The binder covers one patch on a Cupin 2 conserved barrel domain-containing protein from Rhodospirillales. Most of the patch is a continuous stretch of strand and loop, rich in histidines and polar residues, and a second segment from later in the chain lies alongside it. The binder is an antibody Fv, made of a heavy and a light variable domain, VH and VL.

Target sequence: MSVQAYHQSLETKGYDAPVEKTWTPHRLNDTHTHDVDLYLYILDGEMTVSGPGYSTVCRPGDTIEVPGSQDHVEQVGDQGVRFLVATRPAGA

Starting Fv: VH: QVQLVQSGSELKKPGASVRISCKASGYTLTSYRINWVRQAPGQGLEWMGWINPGSGKATYAQAFTGRFVFSLDTSVNTAYLQINSLEAGDTAVYYCARRFDEDINGLGYWGQGTLVTVSS VL: QSALTQPPSASGSPGQSVTISCTGTSSDVSALASLSWYQQHPGSAPKLIIYEVSQRPSGVPDRFSGSKSGNTASLTVSGLQAEDEADYYCSSPRLNKGRVFGGGTKLTVL

In silico complex, binder last:
Amino acid sequence: MSVQAYHQSLETKGYDAPVEKTWTPHRLNDTHTHDVDLYLYILDGEMTVSGPGYSTVCRPGDTIEVPGSQDHVEQVGDQGVRFLVATRPAGA
Amino acid sequence: QVQLVQSGSELKKPGASVRISCKASGYTLTSYRINWVRQAPGQGLEWMGWINPGSGKATYAQAFTGRFVFSLDTSVNTAYLQINSLEAGDTAVYYCARRFDEDINGLGYWGQGTLVTVSS
Amino acid sequence: QSALTQPPSASGSPGQSVTISCTGTSSDVSALASLSWYQQHPGSAPKLIIYEVSQRPSGVPDRFSGSKSGNTASLTVSGLQAEDEADYYCSSPRLNKGRVFGGGTKLTVL
Repeated sequence: MSVQAYHQSLETKGYDAPVEKTWTPHRLNDTHTHDVDLYLYILDGEMTVSGPGYSTVCRPGDTIEVPGSQDHVEQVGDQGVRFLVATRPAGA
Repeated sequence: QVQLVQSGSELKKPGASVRISCKASGYTLTSYRINWVRQAPGQGLEWMGWINPGSGKATYAQAFTGRFVFSLDTSVNTAYLQINSLEAGDTAVYYCARRFDEDINGLGYWGQGTLVTVSS
Repeated sequence: QSALTQPPSASGSPGQSVTISCTGTSSDVSALASLSWYQQHPGSAPKLIIYEVSQRPSGVPDRFSGSKSGNTASLTVSGLQAEDEADYYCSSPRLNKGRVFGGGTKLTVL
């Protein structure tokens, strides 16, 4: 998906303006939840997002949505990761 | 302000049971796992496991499968640790703890600890 | 039960710097990437002082700093003060296995 398509989908899906984050290589955010829905777009590097019944390696151009209250794990790849994250109220 | 307030110290005999409470305030209990950490006298910190207060699912470290039971009562924003069939080796301070926020994996909020003494 | 190794003790004089090491196994390069440090005074609960190797929570003085090289993380306490006398623990998340603590280091201020 292009970054333009990601930005256009934010309005359609009801997400707020995204924030850019950069995380260091091999960062592990072990099983946790958020009170909000998350919508990620990978700009550079890679990150594996895992939850119930899935484990997805996200690379530049990939997106992933994580519903509010869903247990998940984030594992950053060898080169770090730079990504956009947008949020919306859970269940929106 | 986020706070975790634990019940008072306990003096028990071997074979008895004890239940420690950890009352959360300043946030919604269901948003974060509650970790339980043991510290025997003069010893280090030992992770016992955690409970997901949204689902009620408990996960125990290998050494704590069996006699240790995590539970919760969301109506009073309180998590519990029950220790059954107490042994002298269960003498320790028991802490509840929560991660700092959804991005920071470190344990940023701790209860004050509950001393359990098991003595004949 | 610990896979993180710390020296049992460390010491320094007021105003000096002290470094406390925390060594993981050589086979798990990612084990230290999200490592945290805790300070514990006698009779008190642990306090988070460093997360993600080198980040300080709000309210923690900048004389506490963290780093890593290879499979060893380091906590450095500079400008050592009497109040820094405490036990220090490193801790790391383990994918799908919860969390592990190091054995702890008693820091004495001479």

None of these binders has been made or assayed, so every structure and binding effect below is a prediction. Numbering runs sequentially along each chain and follows no antibody scheme. Binder residues carry the prefix VH or VL, and residues without a prefix belong to the target.

In the starting model, VL covers H26, R27 and L28 and reaches across to V73 and Q75. VH meets K21, R27, D71 and much of the run from N29 to D35. Each variant is built on the baseline, the best design so far, and compared with it.

## Variant 1: VL A33H

VL A33H, in CDR-L1, ranks far lower than the starting design. The alanine rests its methyl group against H26. With histidine in its place, the calculation finds no reliable binding arrangement, so there are no new contacts to inspect. The likely explanation is space: a methyl group fits beside the target's ring, whereas a second ring may hold the surfaces apart. The alanine stays.

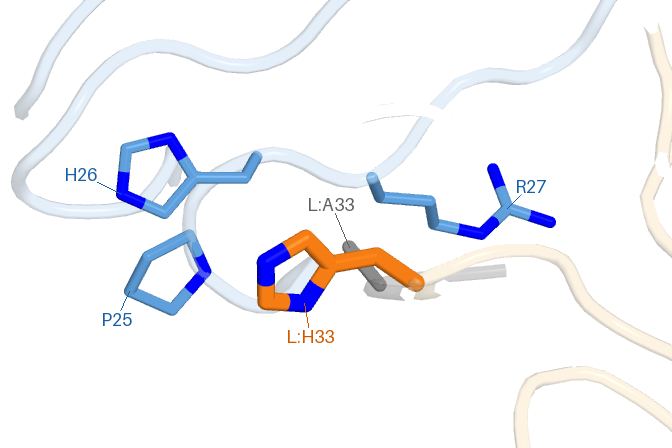
VL A33H near target P25, H26 and R27, with the old side chain in gray, the new one in orange and target residues in blue. Each close-up shows one of several predicted models, with close polar atoms joined by dashes; the text counts only contacts that most of the models share.

## Variant 2: VH R99K + VL N96Y + VL G98D

The calculation strongly disfavors VH R99K + VL N96Y + VL G98D. In the baseline, VH R99 of CDR-H3 hydrogen-bonds to N29 and lies against H32. In CDR-L3, VL N96 grazes D30 and T31, and VL G98 grazes D30.

The variant yields no dependable complex, and each mutation is a plausible cause. Lysine keeps the charge but lacks arginine's flat, hydrogen-bonding guanidinium group. Tyrosine adds bulk, and aspartate brings a negative charge near D30. Their effects cannot be separated, and none is kept.

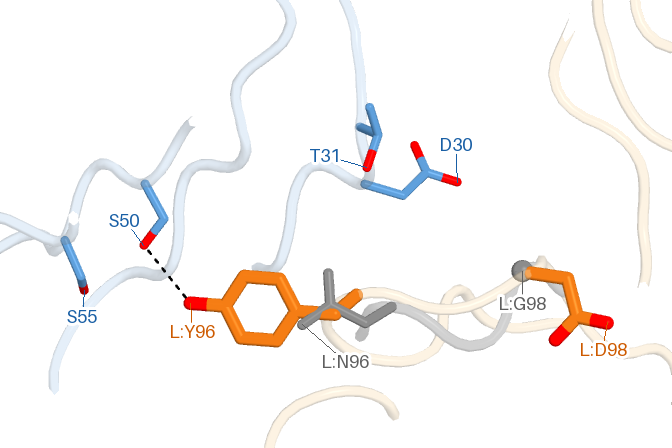
VL N96Y and VL G98D with target D30, T31, S50 and S55.

## Variant 3: VL L95M

VL L95M gives a poorer predicted binder. The leucine, in CDR-L3, sits against L28, V73 and Q75, a partly hydrophobic spot on a polar surface. Methionine still touches L28 and Q75 but loses V73. Both side chains are nonpolar, so shape probably matters here: branched leucine seems to fill the spot better than a slender, flexible chain. The baseline is unchanged.

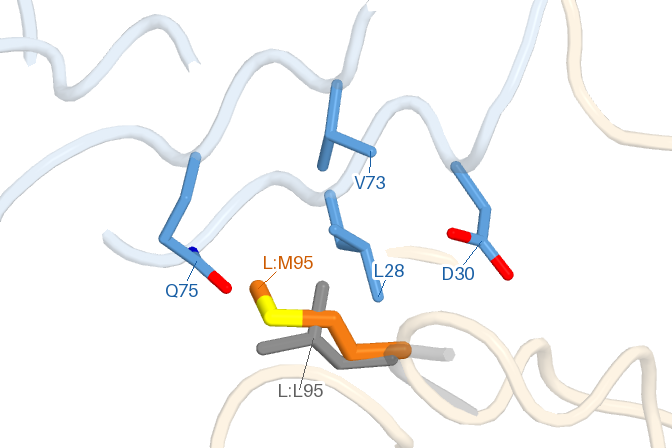
VL L95M among target L28, D30, V73 and Q75.

## Variant 4: VL S34K

The predicted effect of VL S34K is strongly negative. This CDR-L1 serine hydrogen-bonds to the backbone of L28, which requires a close approach to the target strand. The lysine variant cannot be placed on the target with confidence. A long, charged side chain probably has no room where a small hydroxyl fits, and it would also lie near the positive R27. The serine is retained.

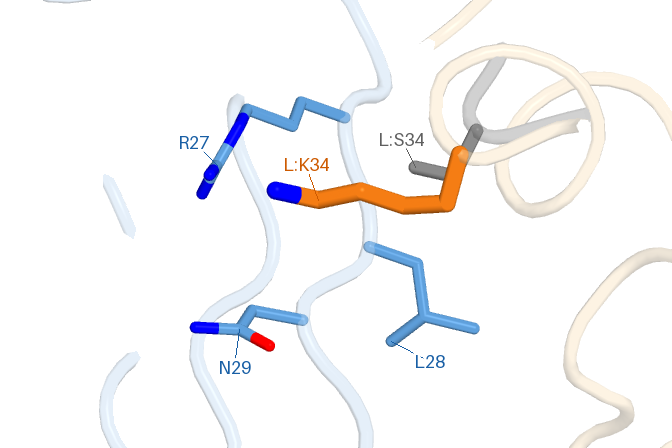
VL S34K laid onto the earlier design's pose, beside target R27, L28 and N29.

## Variant 5: VH R99Y + VH D103E

VH R99Y + VH D103E, both in CDR-H3, is predicted to weaken binding. The tyrosine makes no consistent contact, so the arginine's interactions with N29 and H32 disappear. VH D103 forms a salt bridge with K21 and a backbone hydrogen bond to R27; the longer glutamate gives these up for a salt bridge with R27.

The neighbors adjust too. VH I104 moves against N29 and H32, VH E102 loses its backbone hydrogen bond to N29, and VH S31 touches D35 without hydrogen-bonding to it. The loop appears to trade specific polar bonds for less useful contacts, though neither mutation can be blamed individually. Both are dropped.

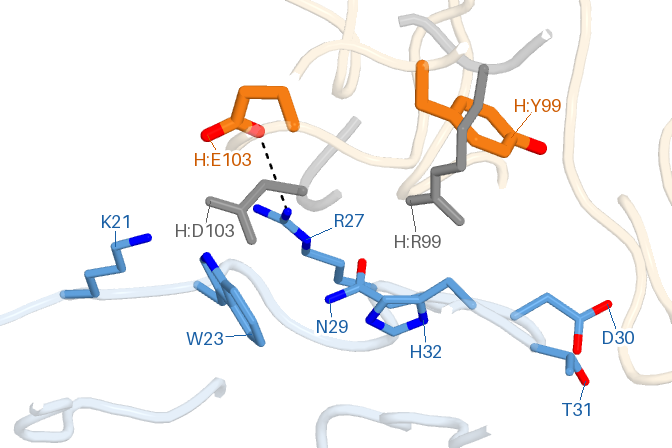
VH D103E and VH R99Y with target K21, W23, R27 and N29 through H32.

## Variant 6: VH G54K

VH G54K ranks higher than the baseline. The glycine, in CDR-H2, has no lasting contact with the target. Lysine reaches across the gap, lying along T33 and S69, hydrogen-bonding to T33 and forming a salt bridge with D35.

The gain belongs to this single mutation. A reasonable reading is that a long, positive side chain suits an unoccupied space beside an acidic loop, and it displaces no existing side chain. VH G54K joins the baseline.

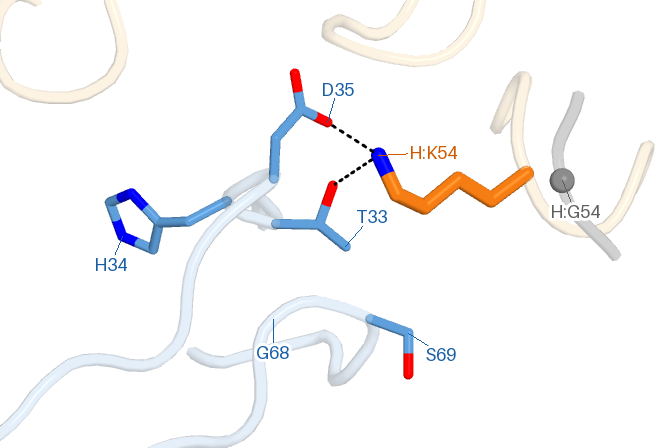
VH G54K with target T33, H34, D35, G68 and S69.

## Variant 7: VH R99N + VL S34K

VH R99N + VL S34K is a much poorer predicted binder. The mutations remove the arginine that meets N29 and H32 and the serine that bonds to the L28 backbone, and no trustworthy complex emerges. VL S34K has this effect alone in variant 4, so the result says little about asparagine at VH 99. Neither is carried forward.

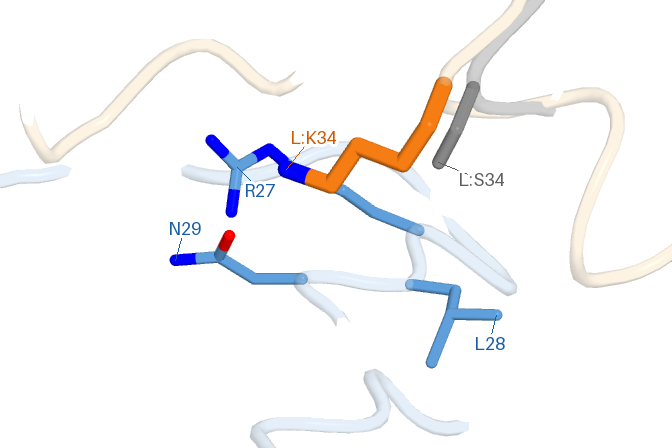
VL S34K laid onto the earlier design's pose, with target R27, L28 and N29.

## Variant 8: VH E102H + VL S30Y

The calculation disfavors VH E102H + VL S30Y. In CDR-H3, histidine keeps the glutamate's backbone hydrogen bond to N29 and its contact with H34, and adds a hydrogen bond to the T33 backbone. In CDR-L1, tyrosine leans on H26, which the serine only brushes. Meanwhile VH K54 loses its hydrogen bond to T33.

The contacts do not clearly explain the lower rank. Added contacts are no guarantee of a better design, and the baseline stands.

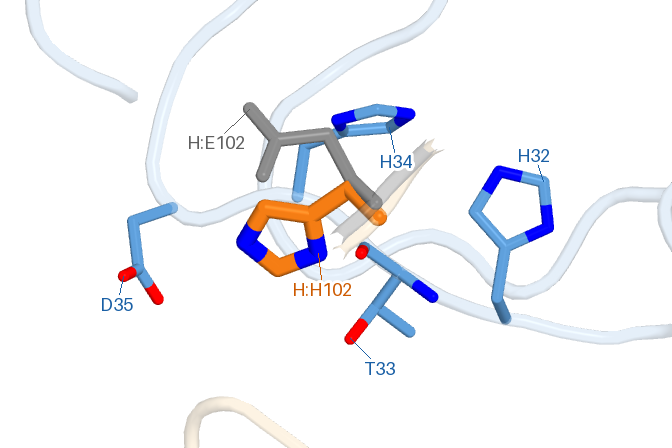
VH E102H beside target H32, T33, H34 and D35.

## Variant 9: VH R99S + VL S34D

VH R99S + VL S34D ranks far below the baseline, and its position on the target is unresolved. Serine is probably too short to replace the arginine against N29 and H32. Aspartate at VL 34 puts a charge next to the L28 backbone and, unlike a hydroxyl, cannot normally donate a hydrogen bond. Either change could be responsible, and both are discarded.

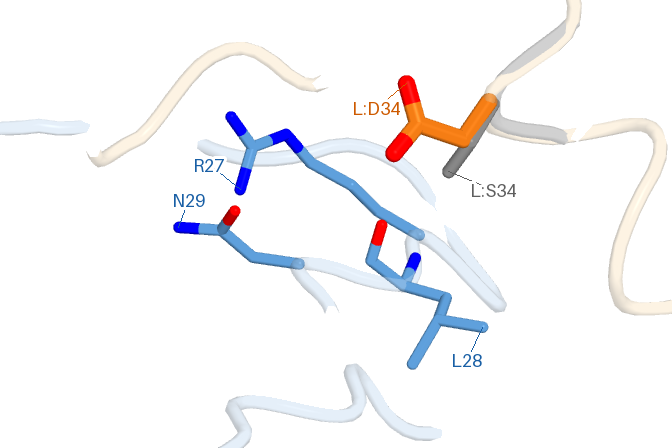
VL S34D laid onto the earlier design's pose, near target R27, L28 and N29.

## Variant 10: VH R33N + VH R99S + VL E52T

VH R33N + VH R99S + VL E52T is predicted to weaken binding sharply. In the baseline, VH R33 of CDR-H1 lies against T31 and forms a salt bridge with D71, VL E52 of CDR-L2 pairs with R27, and VH R99 engages N29 and H32. Shortening and neutralizing all three leaves no credible bound model. With so much removed at once, no single position can be judged, and the baseline is kept.

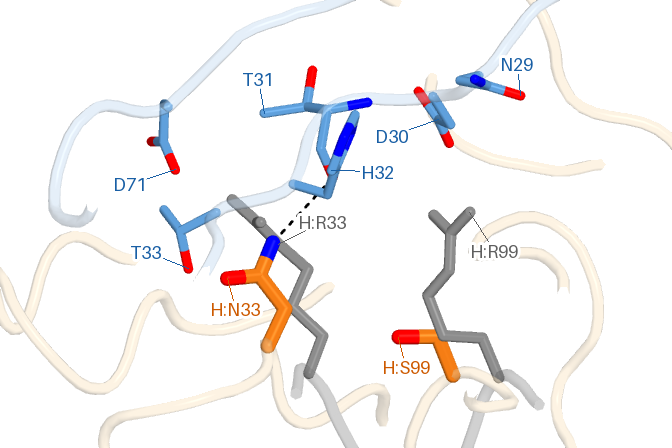
VH R33N and VH R99S with target N29 through T33 and D71.

## Variant 11: VL E52Q

VL E52Q ranks about level with the baseline. Glutamine lies against R27 as glutamate does, with a hydrogen bond replacing the salt bridge. Elsewhere, VH K54 switches its hydrogen bond from T33 to S69. The negative charge at VL 52 therefore seems dispensable when a polar side chain of similar length still meets R27. With no clear gain, the glutamate stays.

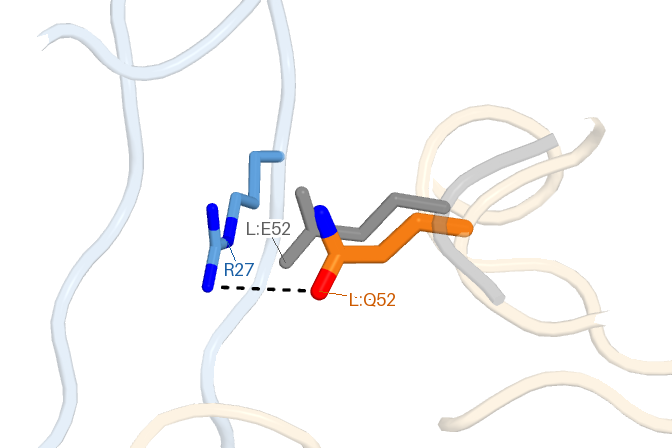
VL E52Q next to target R27.

## Variant 12: VH E102P + VL S34T

The predicted effect of VH E102P + VL S34T is positive. Proline preserves the contact with H34 and the backbone hydrogen bond to N29, and its ring may stiffen CDR-H3. Threonine preserves the hydrogen bond to the L28 backbone, staying small and uncharged where the lysine and aspartate variants do not.

Nearby, VL V29 settles against H26 and VL S30 hydrogen-bonds to the H26 backbone. There are apparent costs as well: VH D103 comes close to the like-charged E74, and VH K54 loses its hydrogen bond to T33 and its salt bridge with D35. The gain cannot be assigned to either mutation, and both enter the baseline.

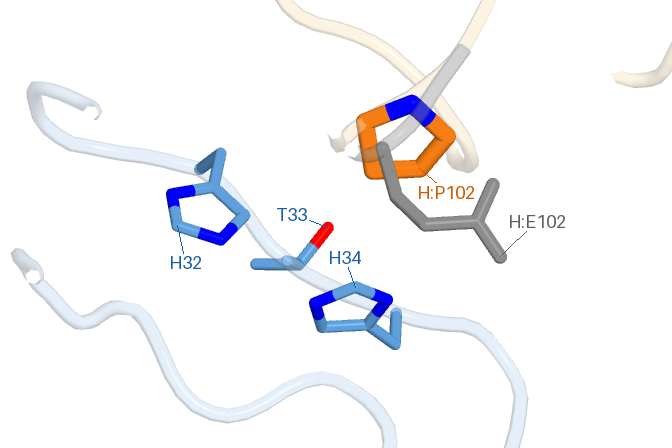
VH E102P with target H32, T33 and H34.

## Variant 13: VH S31K + VH R33N + VH W50H

VH S31K + VH R33N + VH W50H is favored by the calculation. In the current baseline, VH S31 of CDR-H1 only skims T33 and D35. Lysine there lies against D35 and forms a salt bridge, restoring a positive partner to that aspartate. Asparagine at VH 33 gives up the arginine's T31 contact and replaces its salt bridge to D71 with a hydrogen bond. Histidine at VH 50, in CDR-H2, touches T31 as tryptophan does.

VH N52 now rests on D71 and hydrogen-bonds to the S69 backbone, and VH R99 gains contact with H32. Smaller side chains at VH 33 and VH 50 may let the surfaces close in. VH R33N also occurs in variant 10, which shows why a mutation should not be judged solely by a combination containing it. All three are carried forward.

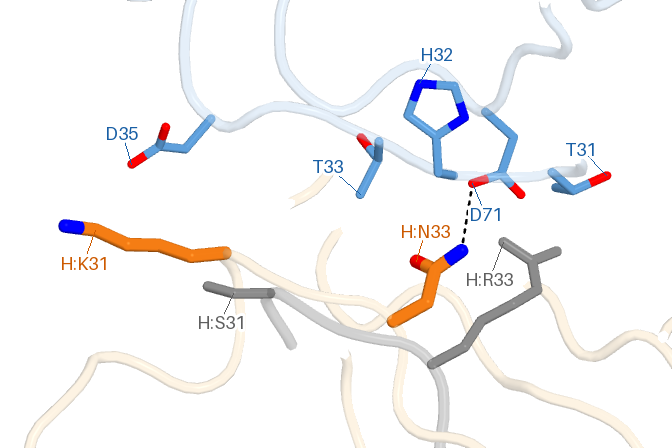
VH R33N and VH S31K with target T31, H32, T33, D35 and D71.

## Variant 14: VL V29P + VL R94D

VL V29P + VL R94D leaves predicted binding essentially unchanged. In these models, neither valine nor proline at VL 29 in CDR-L1 stays in contact with the target. At VL 94 in CDR-L3, arginine and aspartate alike only graze L28. VH R99 gains a hydrogen bond to the T31 backbone, without a clear benefit. Both positions seem peripheral enough to tolerate even these drastic changes, and neither mutation is adopted.

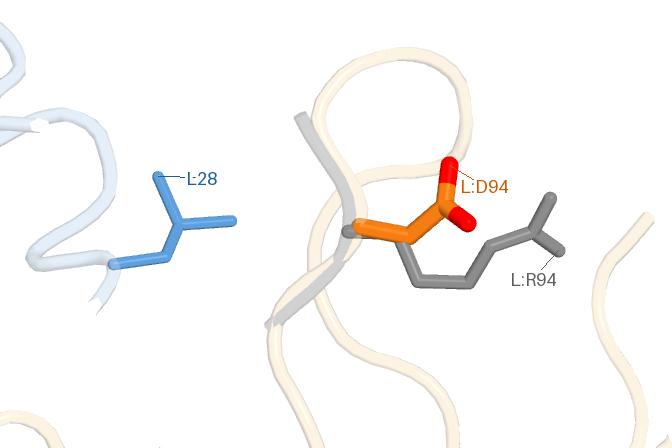
VL R94D near target L28.

## Variant 15: VH N52K + VL P93Y

The calculation strongly disfavors VH N52K + VL P93Y. VH N52, in CDR-H2, sits against D71 and hydrogen-bonds to it and to the S69 backbone. VL P93, in CDR-L3, fits against L28 and D30. With both enlarged, no convincing complex is found. Lysine might seem a natural partner for D71, but crowding at either site could outweigh that attraction. The baseline remains.

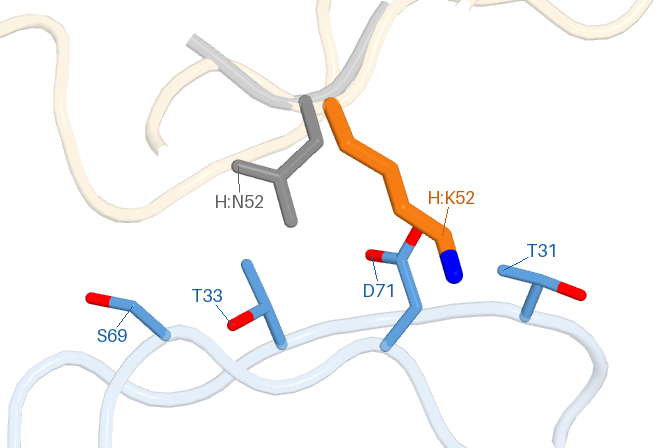
VH N52K laid onto the earlier design's pose, with target T31, T33, S69 and D71.

## The final design

The best design overall is variant 13, which carries VH S31K + VH R33N + VH W50H + VH G54K + VH E102P + VL S34T. It ranks far higher than the starting Fv, and its interface is predicted with confidence.

Final Fv: VH: QVQLVQSGSELKKPGASVRISCKASGYTLTKYNINWVRQAPGQGLEWMGHINPKSGKATYAQAFTGRFVFSLDTSVNTAYLQINSLEAGDTAVYYCARRFDPDINGLGYWGQGTLVTVSS VL: QSALTQPPSASGSPGQSVTISCTGTSSDVSALATLSWYQQHPGSAPKLIIYEVSQRPSGVPDRFSGSKSGNTASLTVSGLQAEDEADYYCSSPRLNKGRVFGGGTKLTVL

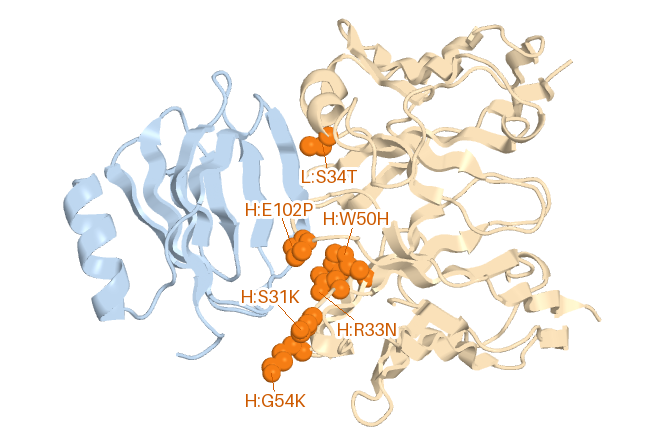
The whole final complex, with the target in pale blue, the binder in pale orange and side chains that differ from the start as orange spheres.

## What this target wants from a binder

Along H26 to L28, the predictions favor a close fit: alanine at VL 33, a small hydroxyl-bearing residue at VL 34 for the L28 backbone, and proline at VL 93 and leucine at VL 95 around the L28 side chain. Glutamate or glutamine at VL 52 serves for R27.

In the center, they favor keeping VH R99, which in the final model bonds to N29 and D30 and lies against H32. Every variant replacing it ranks lower, although always with other mutations present. VH D103 pairs with K21, VH N105 hydrogen-bonds to D30, and VH P102 touches H34 while its backbone holds N29.

Toward the acidic edge, the favored design has lysine at VH 31 for D35 and lysine at VH 54, which ends up against S69. Asparagines at VH 33 and VH 52 hydrogen-bond to D71, and histidine at VH 50 covers T31.

The calculations argue against a ring at VL 33, lysine at VL 34 and methionine at VL 95. Less directly, they warn against aspartate at VL 34, enlarging VH 52 and VL 93 together, and removing several polar anchors at once. They favor long side chains where there is a gap to cross, and compact ones where the surfaces already meet.